Changing a nanobody against 3-hydroxyisobutyrate dehydrogenase

Target, 3-hydroxyisobutyrate dehydrogenase from Chloroflexota: MDLSTNSPTAIRRIHDMCAEKGVTVLDAPVSGGTYGAAAATLAVMVGGDKSVYDRMKPTLDAIGSHVVYCGPIGNGMVCKICNNLLSMGIGVLMTEALTMGVKAGVDLATLADVIANSTGGNKRPN

Starting nanobody, numbered sequentially along the chain: QVQLVESGGGLVQAGDSLRLSCAASGRTSSSDLTGWFRQALGKEREFVAVIRLSGGRTYYTDSVKGRFTISRDNAKNTVYLQMNSLKPEDTAVYYCARKLLDIEGGLIIIYGDDYWGQGTQVTVSS

Folding the sequences together gives this model.
Amino acid sequence: MDLSTNSPTAIRRIHDMCAEKGVTVLDAPVSGGTYGAAAATLAVMVGGDKSVYDRMKPTLDAIGSHVVYCGPIGNGMVCKICNNLLSMGIGVLMTEALTMGVKAGVDLATLADVIANSTGGNKRPN
Amino acid sequence: QVQLVESGGGLVQAGDSLRLSCAASGRTSSSDLTGWFRQALGKEREFVAVIRLSGGRTYYTDSVKGRFTISRDNAKNTVYLQMNSLKPEDTAVYYCARKLLDIEGGLIIIYGDDYWGQGTQVTVSS
């Protein structure tokens, strides 16, 4: 049986097997890097037991700039998957938009710069 | 079981350097995190720096970045904290700590409680 640690279902199964042996597991996927990377904007999406999360929070805060508790084990990966879905979908739409603009005669670098600095770059204030 | 012994503390003047050592005895794992924490009089213990024994990844609290360097000598089972350009604000008891864990594929796997040394005093005068 192939157990992928990128699946919430597999993560929950791993957690349950480890719990039988007294070993604690959190899912803690990151955005934009790996653990130990020196990145000011590194997000850490944590799933697991709340008490374990609270105990690990100071360590997580030292390596990530935006640490979020996402709920029970596996929910960190659910958040990661949701973000990846949006990122992939935006990528497809971006490709279509850039192709349209280039076919209409706009320089690709100019168009990409405009989009990156406009609402189409998905950088709206909240 | 792991035992940690700190050394290298002392009284120095602002601008001086010190090198703290943390010698470990007992079992080791390449995925363990070893780090330094400090506690100034009347304050809570705060994170300073951490190194993952495998791969040498490091992380620092903002107030010490560029001045402190954490490193390891796996052959001696020892972790060092090189503290340069010391300031009076760095005055504290410095503790070495080891967390037995693995970080794998977006999972954090924790093997029991953290291990702590007894601490070494660092005093930086003006």
């Amino acid at each position: 049986m192939d157990l992928s640690t990128n699946s919430p279902t597999a993560i929950r199964r791993i957690h349950d097997m480890c719990a039988e042996k007294g070993v604690t597991v959190l899912d803690a996927p990151v955005s934009g890097g790996t653990y130990g990377a020196a990145a000011a904007t590194l997000a850490v999406m944590v799933g697991g037991d709340k008490s374990v999360y609270d105990r690990m929070k100071p360590t997580l805060d030292a390596i990530g700039s935006h640490v979020v508790y996402c709920g029970p084990i596996g929910n960190g990966m659910v958040c990661k998957i949701c973000n990846n879905l949006l990122s992939m979908g935006i990528g497809v739409l971006m490709t279509e938009a850039l192709t349209m603009g280039v076919k209409a005669g706009v320089d690709l670098a100019t168009l990409a710069d405009v989009i990156a600095n406009s609402t189409g770059g998905n950088k709206r204030p909240n | 079981q792991v035992q940690l012994v700190e050394s290298g503390g002392g009284l120095v003047q602002a601008g001086d350097s010190l090198r703290l050592s943390c010698a470990a005895s007992g079992r080791t794992s390449s995925s363990d995190l070893t780090g330094w924490f400090r506690q100034a009089l009347g304050k809570e213990r705060e994170f300073v720096a951490v190194i993952r024994l495998s791969g040498g990844r490091t992380y620092y609290t903002d107030s010490v970045k560029g001045r402190f360097t954490i490193s390891r000598d796996n052959a001696k089972n020892t972790v060092y904290l090189q503290m340069n350009s010391l300031k009076p604000e760095d005055t504290a008891v410095y503790y070495c700590a080891r967390k037995l864990l693995d970080i794998e594929g977006g999972l954090i796997i924790i093997y029991g409680d953290d291990y702590w040394g007894q601490g070494t005093q660092v005093t930086v005068s003006s």

The structures and effects described here are all computed predictions, and none was tested experimentally.

Taken together, L33I, G55S and I109L gave a mutant that may well bind more tightly than the starting nanobody. In CDR3, I109 had only grazed the target's V23, T24 and V25, whereas leucine settled against V25. In CDR1, isoleucine firmed up a faint contact with target T59, while binder position 55 made no lasting contact either way. Better packing at those two sites probably explained the gain, and this became the parent sequence.

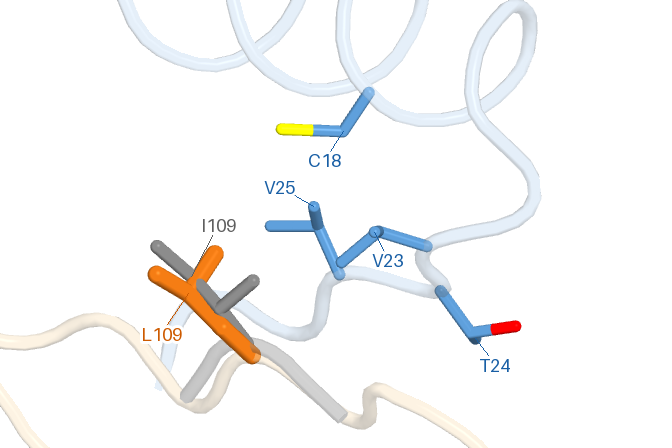
The I109L change beside target C18, V23, T24 and V25, with the old side chain gray, the new one orange and target residues blue. These views use one predicted model apiece and draw its polar contacts as dashes; the description keeps to bonds found in a majority of the models.

With K99R and L100N in CDR3, modeled binding rose sharply. Lysine had scarcely reached target T59, but arginine hydrogen-bonded to it and to the backbone of target R55, and lay against M56. Binder V50 also picked up target P58. Position 100 stayed clear of the target, so the longer reach and multiple donors of arginine seemed the likelier cause, though it was not tried alone. Both changes were kept.

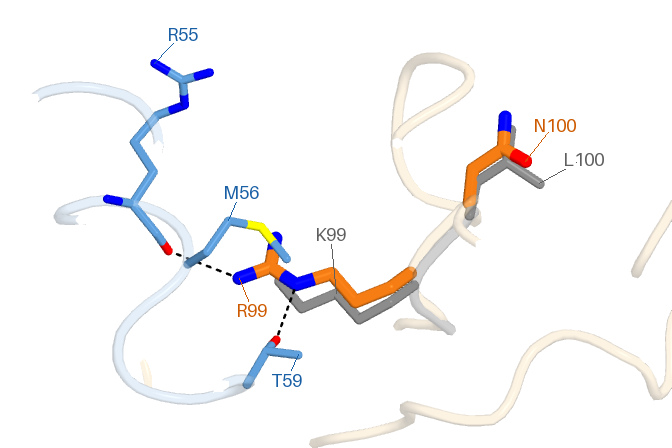
K99R and L100N with target R55, M56 and T59.

Due to R52F and Y111I, the predicted interaction was badly undermined. In the parent sequence, R52 of CDR2 brushed target A62 and I63, and Y111 of CDR3 rested on target V23. The mutant could not be placed reliably on the target, leaving no new contacts to interpret, and it was dropped.

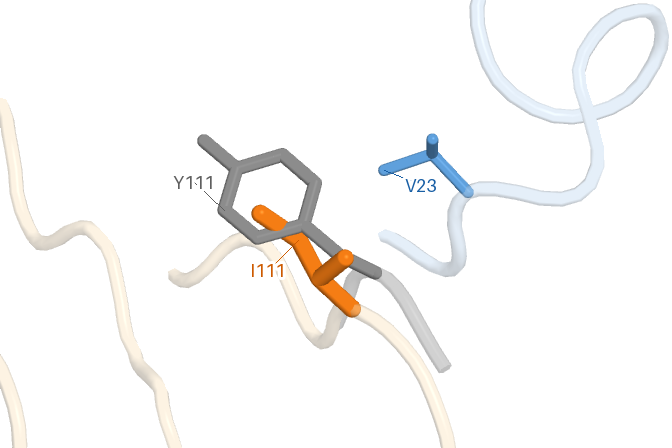
Y111I with target V23.

The next mutant combined I33S, R57P, L101E and G106R, which appeared in the model to impair binding severely. Binder R57 had hydrogen-bonded to the backbone of target D61 and G64 and lain along A62 to S65. Proline, which has no donor, kept none of this, and serine at 33 let go of target T59. E101 remained marginal. R106 retained the backbone bond to target A28 and added N6, P29 and M77, but the nanobody shifted, and those gains apparently could not offset the losses. The parent sequence stood.

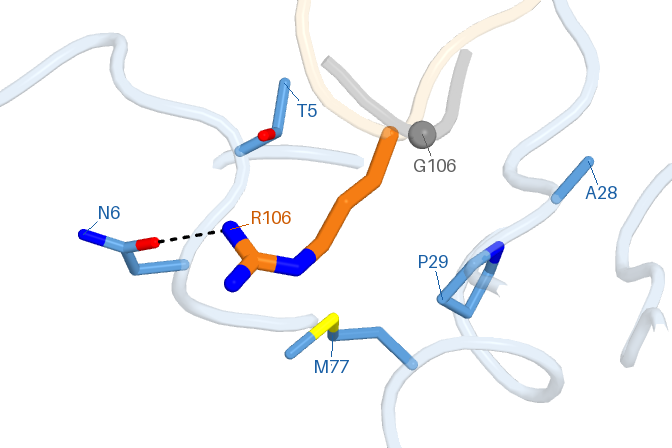
G106R with target T5, N6, A28, P29 and M77.

The predicted outcome of G105H, I110Q and Y111L was a large loss of binding. Binder I110 had paired its backbone with target T24 and packed against T24 and M56, Y111 had covered V23, and G105 had skimmed S4 and T5. No dependable complex emerged, and the changes were discarded. A polar glutamine may have suited the greasy site at M56 poorly, but that was only an inference from the parent structure.

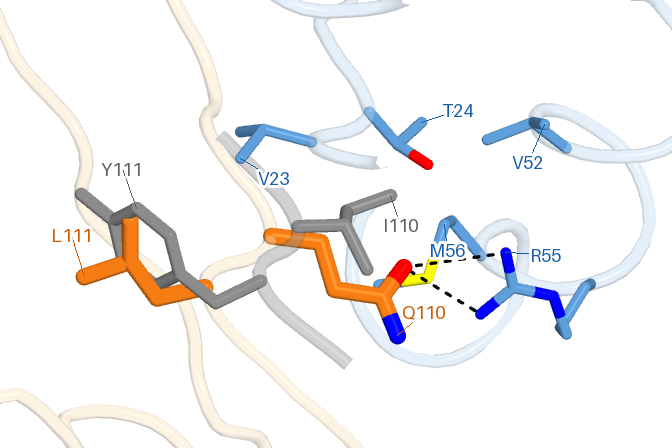
I110Q and Y111L with target V23, T24, V52, R55 and M56.

Computationally, the binder carrying I33L and L109I bound far less well than the parent sequence. These reversions, which were not kept, left position 33 on target T59 but took position 109 off V25. Binder V50 also lost target P58, and R57 its bond to D61. Isoleucine branches closer to the backbone than leucine, so shape may have mattered at 109 as well as hydrophobicity.

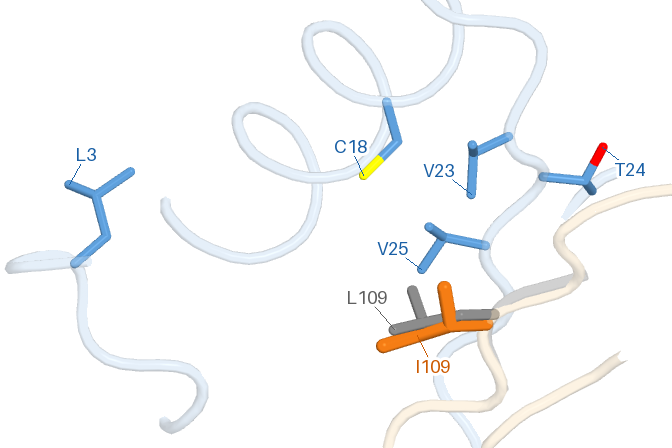
L109I with target L3, C18, V23, T24 and V25.

With R52N, Y59Q, D102E and G112P together, the nanobody may well bind more tightly, according to the model. Where arginine had only brushed target A62, the compact N52 packed against it and hydrogen-bonded to its backbone. Q59 kept tyrosine's contact with target D61 but gave up P58, E102 stayed out of the interface, and P112 just reached target G22. Binder I110 gained target L26, while a few contacts went, including the bond from R99 to R55. N52 was a plausible but unproven contributor, and all four changes entered the parent sequence.

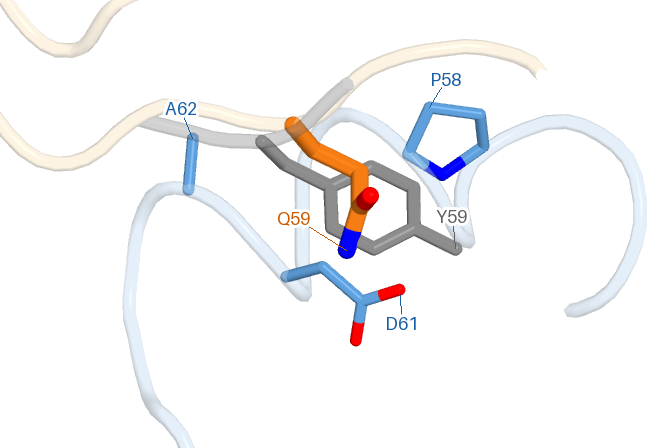
Y59Q with target P58, D61 and A62.

When V50H, G105H, I108V and P112N were tried, modeled binding dropped steeply. H50 traded packing on target A62 for a hydrogen bond and packing at T59, and N112 bonded to the backbone of target G22. However, the shorter V108 lost target A28 while keeping its backbone bond to L26, H105 found no partner, and binder N52 stopped packing on A62. The new polar bonds seemed poor compensation for the lost packing, and the mutant was set aside.

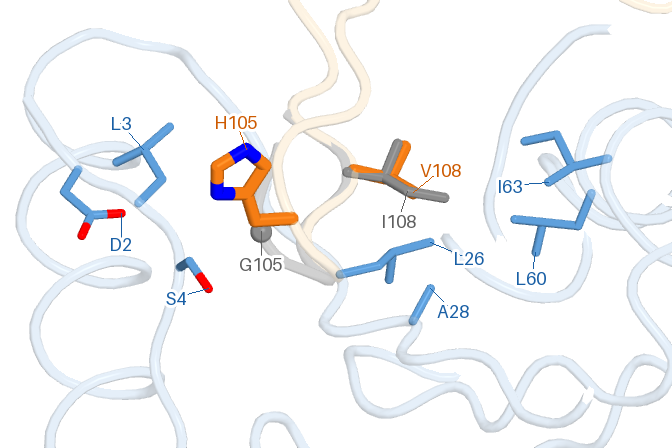
I108V and G105H with target residues including L3, S4, L26 and A28.

Owing to I33Q and E104V, the computed interaction was greatly weakened. Glutamine preserved the packing on target T59 and added a bond to its backbone, but valine lost the contact that E104 had made with target L3. Binder V50 moved from target A62 to P58, and N52 lost A62 altogether, although R99 recovered its bond to R55. The loosening of CDR2 from A62 may have been the cost. Neither change was retained.

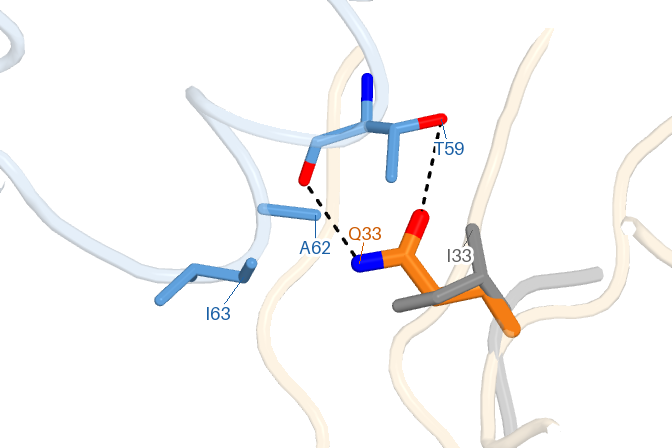
I33Q with target T59, A62 and I63.

Modeling R57M with G106M appeared to leave binding about the same. Methionine at 57 gave up arginine's hydrogen bonds but still lay along target A62, I63 and G64. M106 kept the backbone bond to target A28 and added packing on P29 and M77. Either both changes were tolerated or a gain balanced a loss, and the parent sequence was left as it was.

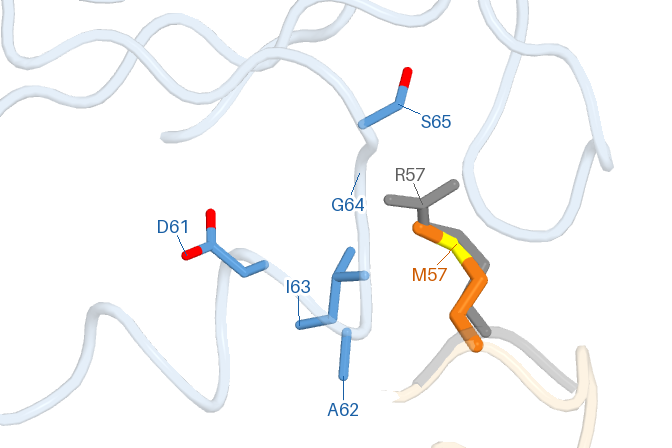
R57M with target D61 through S65.

The result of Q59A, L101S, L109Y and Y111E was a heavy loss of predicted binding. A59 still met target D61, and S101 shed only faint contacts. Y109 spread beyond target V25 to I14, C18 and V23, but E111 largely left V23, and binder R57 lost its bond to G64. A carboxylate is a poor substitute for a ring against valine, although crowding by the new tyrosine could also have contributed. The mutant was dropped.

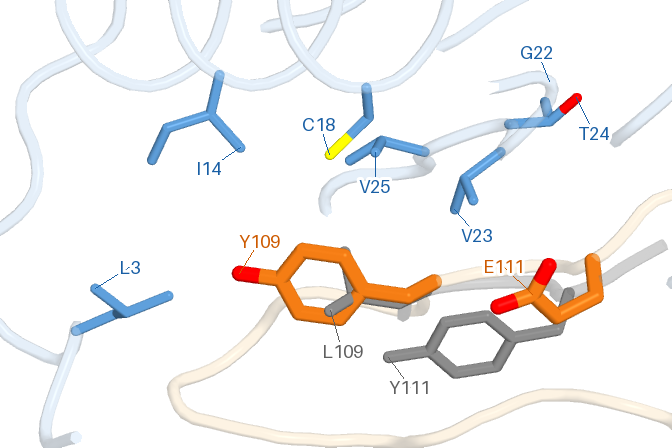
L109Y and Y111E with target residues including I14, C18, V23 and V25.

In the calculations, the binder carrying G106V and I110R compared very unfavorably with the parent sequence. V106 touched target T5 but lost the backbone bond to A28. R110 lost the backbone bond to target T24 and the packing on T24, L26 and M56, meeting V23 instead, and the nanobody shifted. Since arginine and methionine at 106 had both kept the A28 bond, either valine's branching or the charge at 110 may have disturbed the pairing. Neither was carried forward.

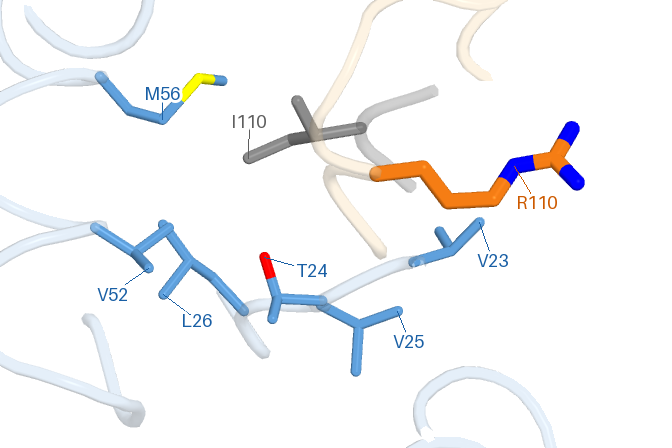
I110R with target V23 through L26, V52 and M56.

Combined, N52Y, I103Q and L107I gave a mutant that may well bind less tightly, by the model's estimate. Tyrosine moved the hydrogen bond from the backbone of target A62 to that of G36 and packed on G36, A62 and I63. In CDR3, Q103 held target Y35 but lost I63, and I107 kept only I11 of leucine's partners I11, I14 and D27. Thinner hydrophobic packing probably outweighed the broader CDR2 contact, and the parent sequence stayed.

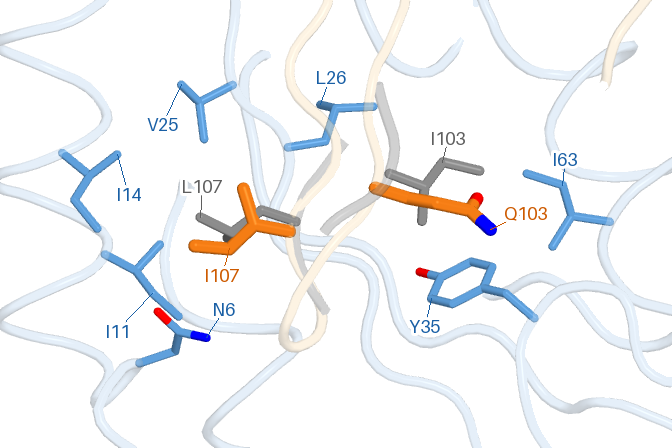
L107I and I103Q with target residues including I11, I14, Y35 and I63.

On trying S55Y, I103D and G105H, predicted binding fell a long way. Y55 lost serine's light touch on target G36, A37 and A62, and H105 merely grazed target N6. D103 lost both Y35 and I63 of the target, as might be expected of a short, charged side chain at a hydrophobic patch. The changes were discarded, with their separate costs unresolved.

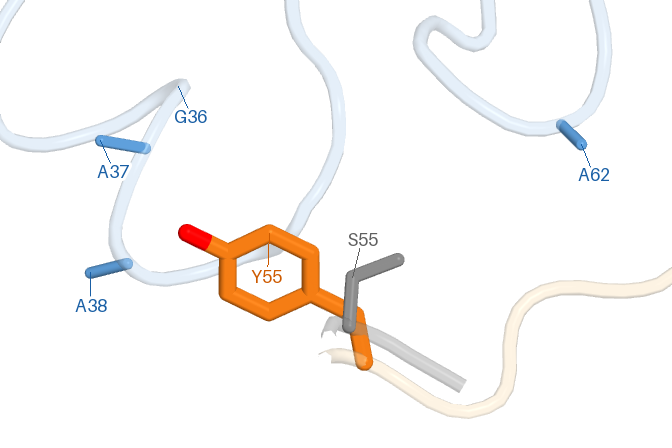
S55Y with target G36, A37, A38 and A62.

Because of Q59Y, R99P, G105A and L109I, the modeled interaction was strongly undermined. Y59 still met target D61, and A105 gained T5. Proline, however, lost arginine's hydrogen bond to target T59 and its packing on M56, while I109 again slipped off V25. Those losses were the likeliest explanation, and the parent sequence remained.

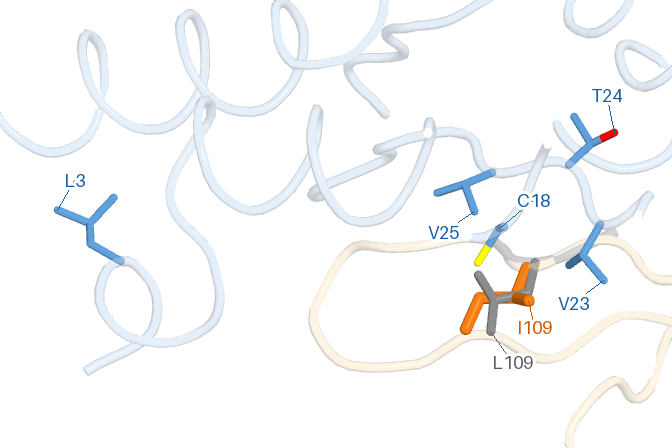
L109I with target L3, C18, V23, T24 and V25.

The best design therefore carried L33I, R52N, G55S, Y59Q, K99R, L100N, D102E, I109L and G112P. It had a confidently modeled interface and was predicted to bind far better than the start.

Final sequence: QVQLVESGGGLVQAGDSLRLSCAASGRTSSSDITGWFRQALGKEREFVAVINLSSGRTQYTDSVKGRFTISRDNAKNTVYLQMNSLKPEDTAVYYCARRNLEIEGGLILIYPDDYWGQGTQVTVSS

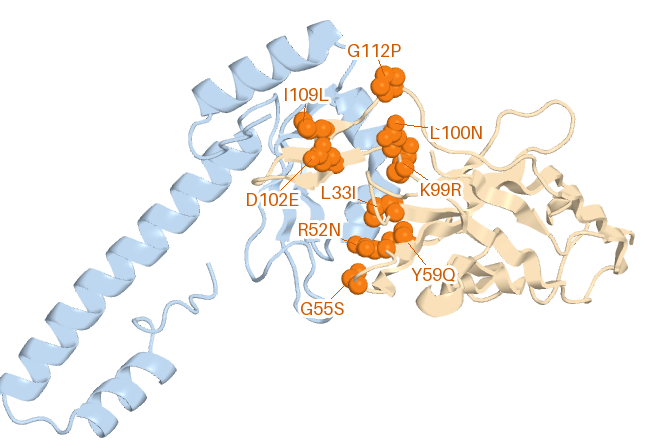
The final complex, with the target pale blue, the binder pale orange and side chains differing from the start as orange spheres.

Overall, the predictions favored a CDR3 running along the target's strand, with backbone bonds from binder 106, 108 and 110 to target A28, L26 and T24. Hydrophobic side chains flanked this pairing: I103 on target Y35 and I63, L107 on I11 and I14, I108 on A28, L109 on V25, I110 on L26 and M56, and Y111 on V23. On the target's neighboring helix, they favored binder I33 against T59, R99 reaching M56 and T59, and V50 and N52 at A62. Binder 57 seemed to need a long side chain along target A62 to G64, either arginine or perhaps methionine.

The predictions disfavored polar or charged replacements at binder 103, 110 and 111, isoleucine for leucine at 107 or 109, proline at 57 or 99, and histidine at 105. Because changes always came in groups, these preferences remained inferences, but extra hydrogen bonds repeatedly failed to rescue mutants that had lost packing elsewhere.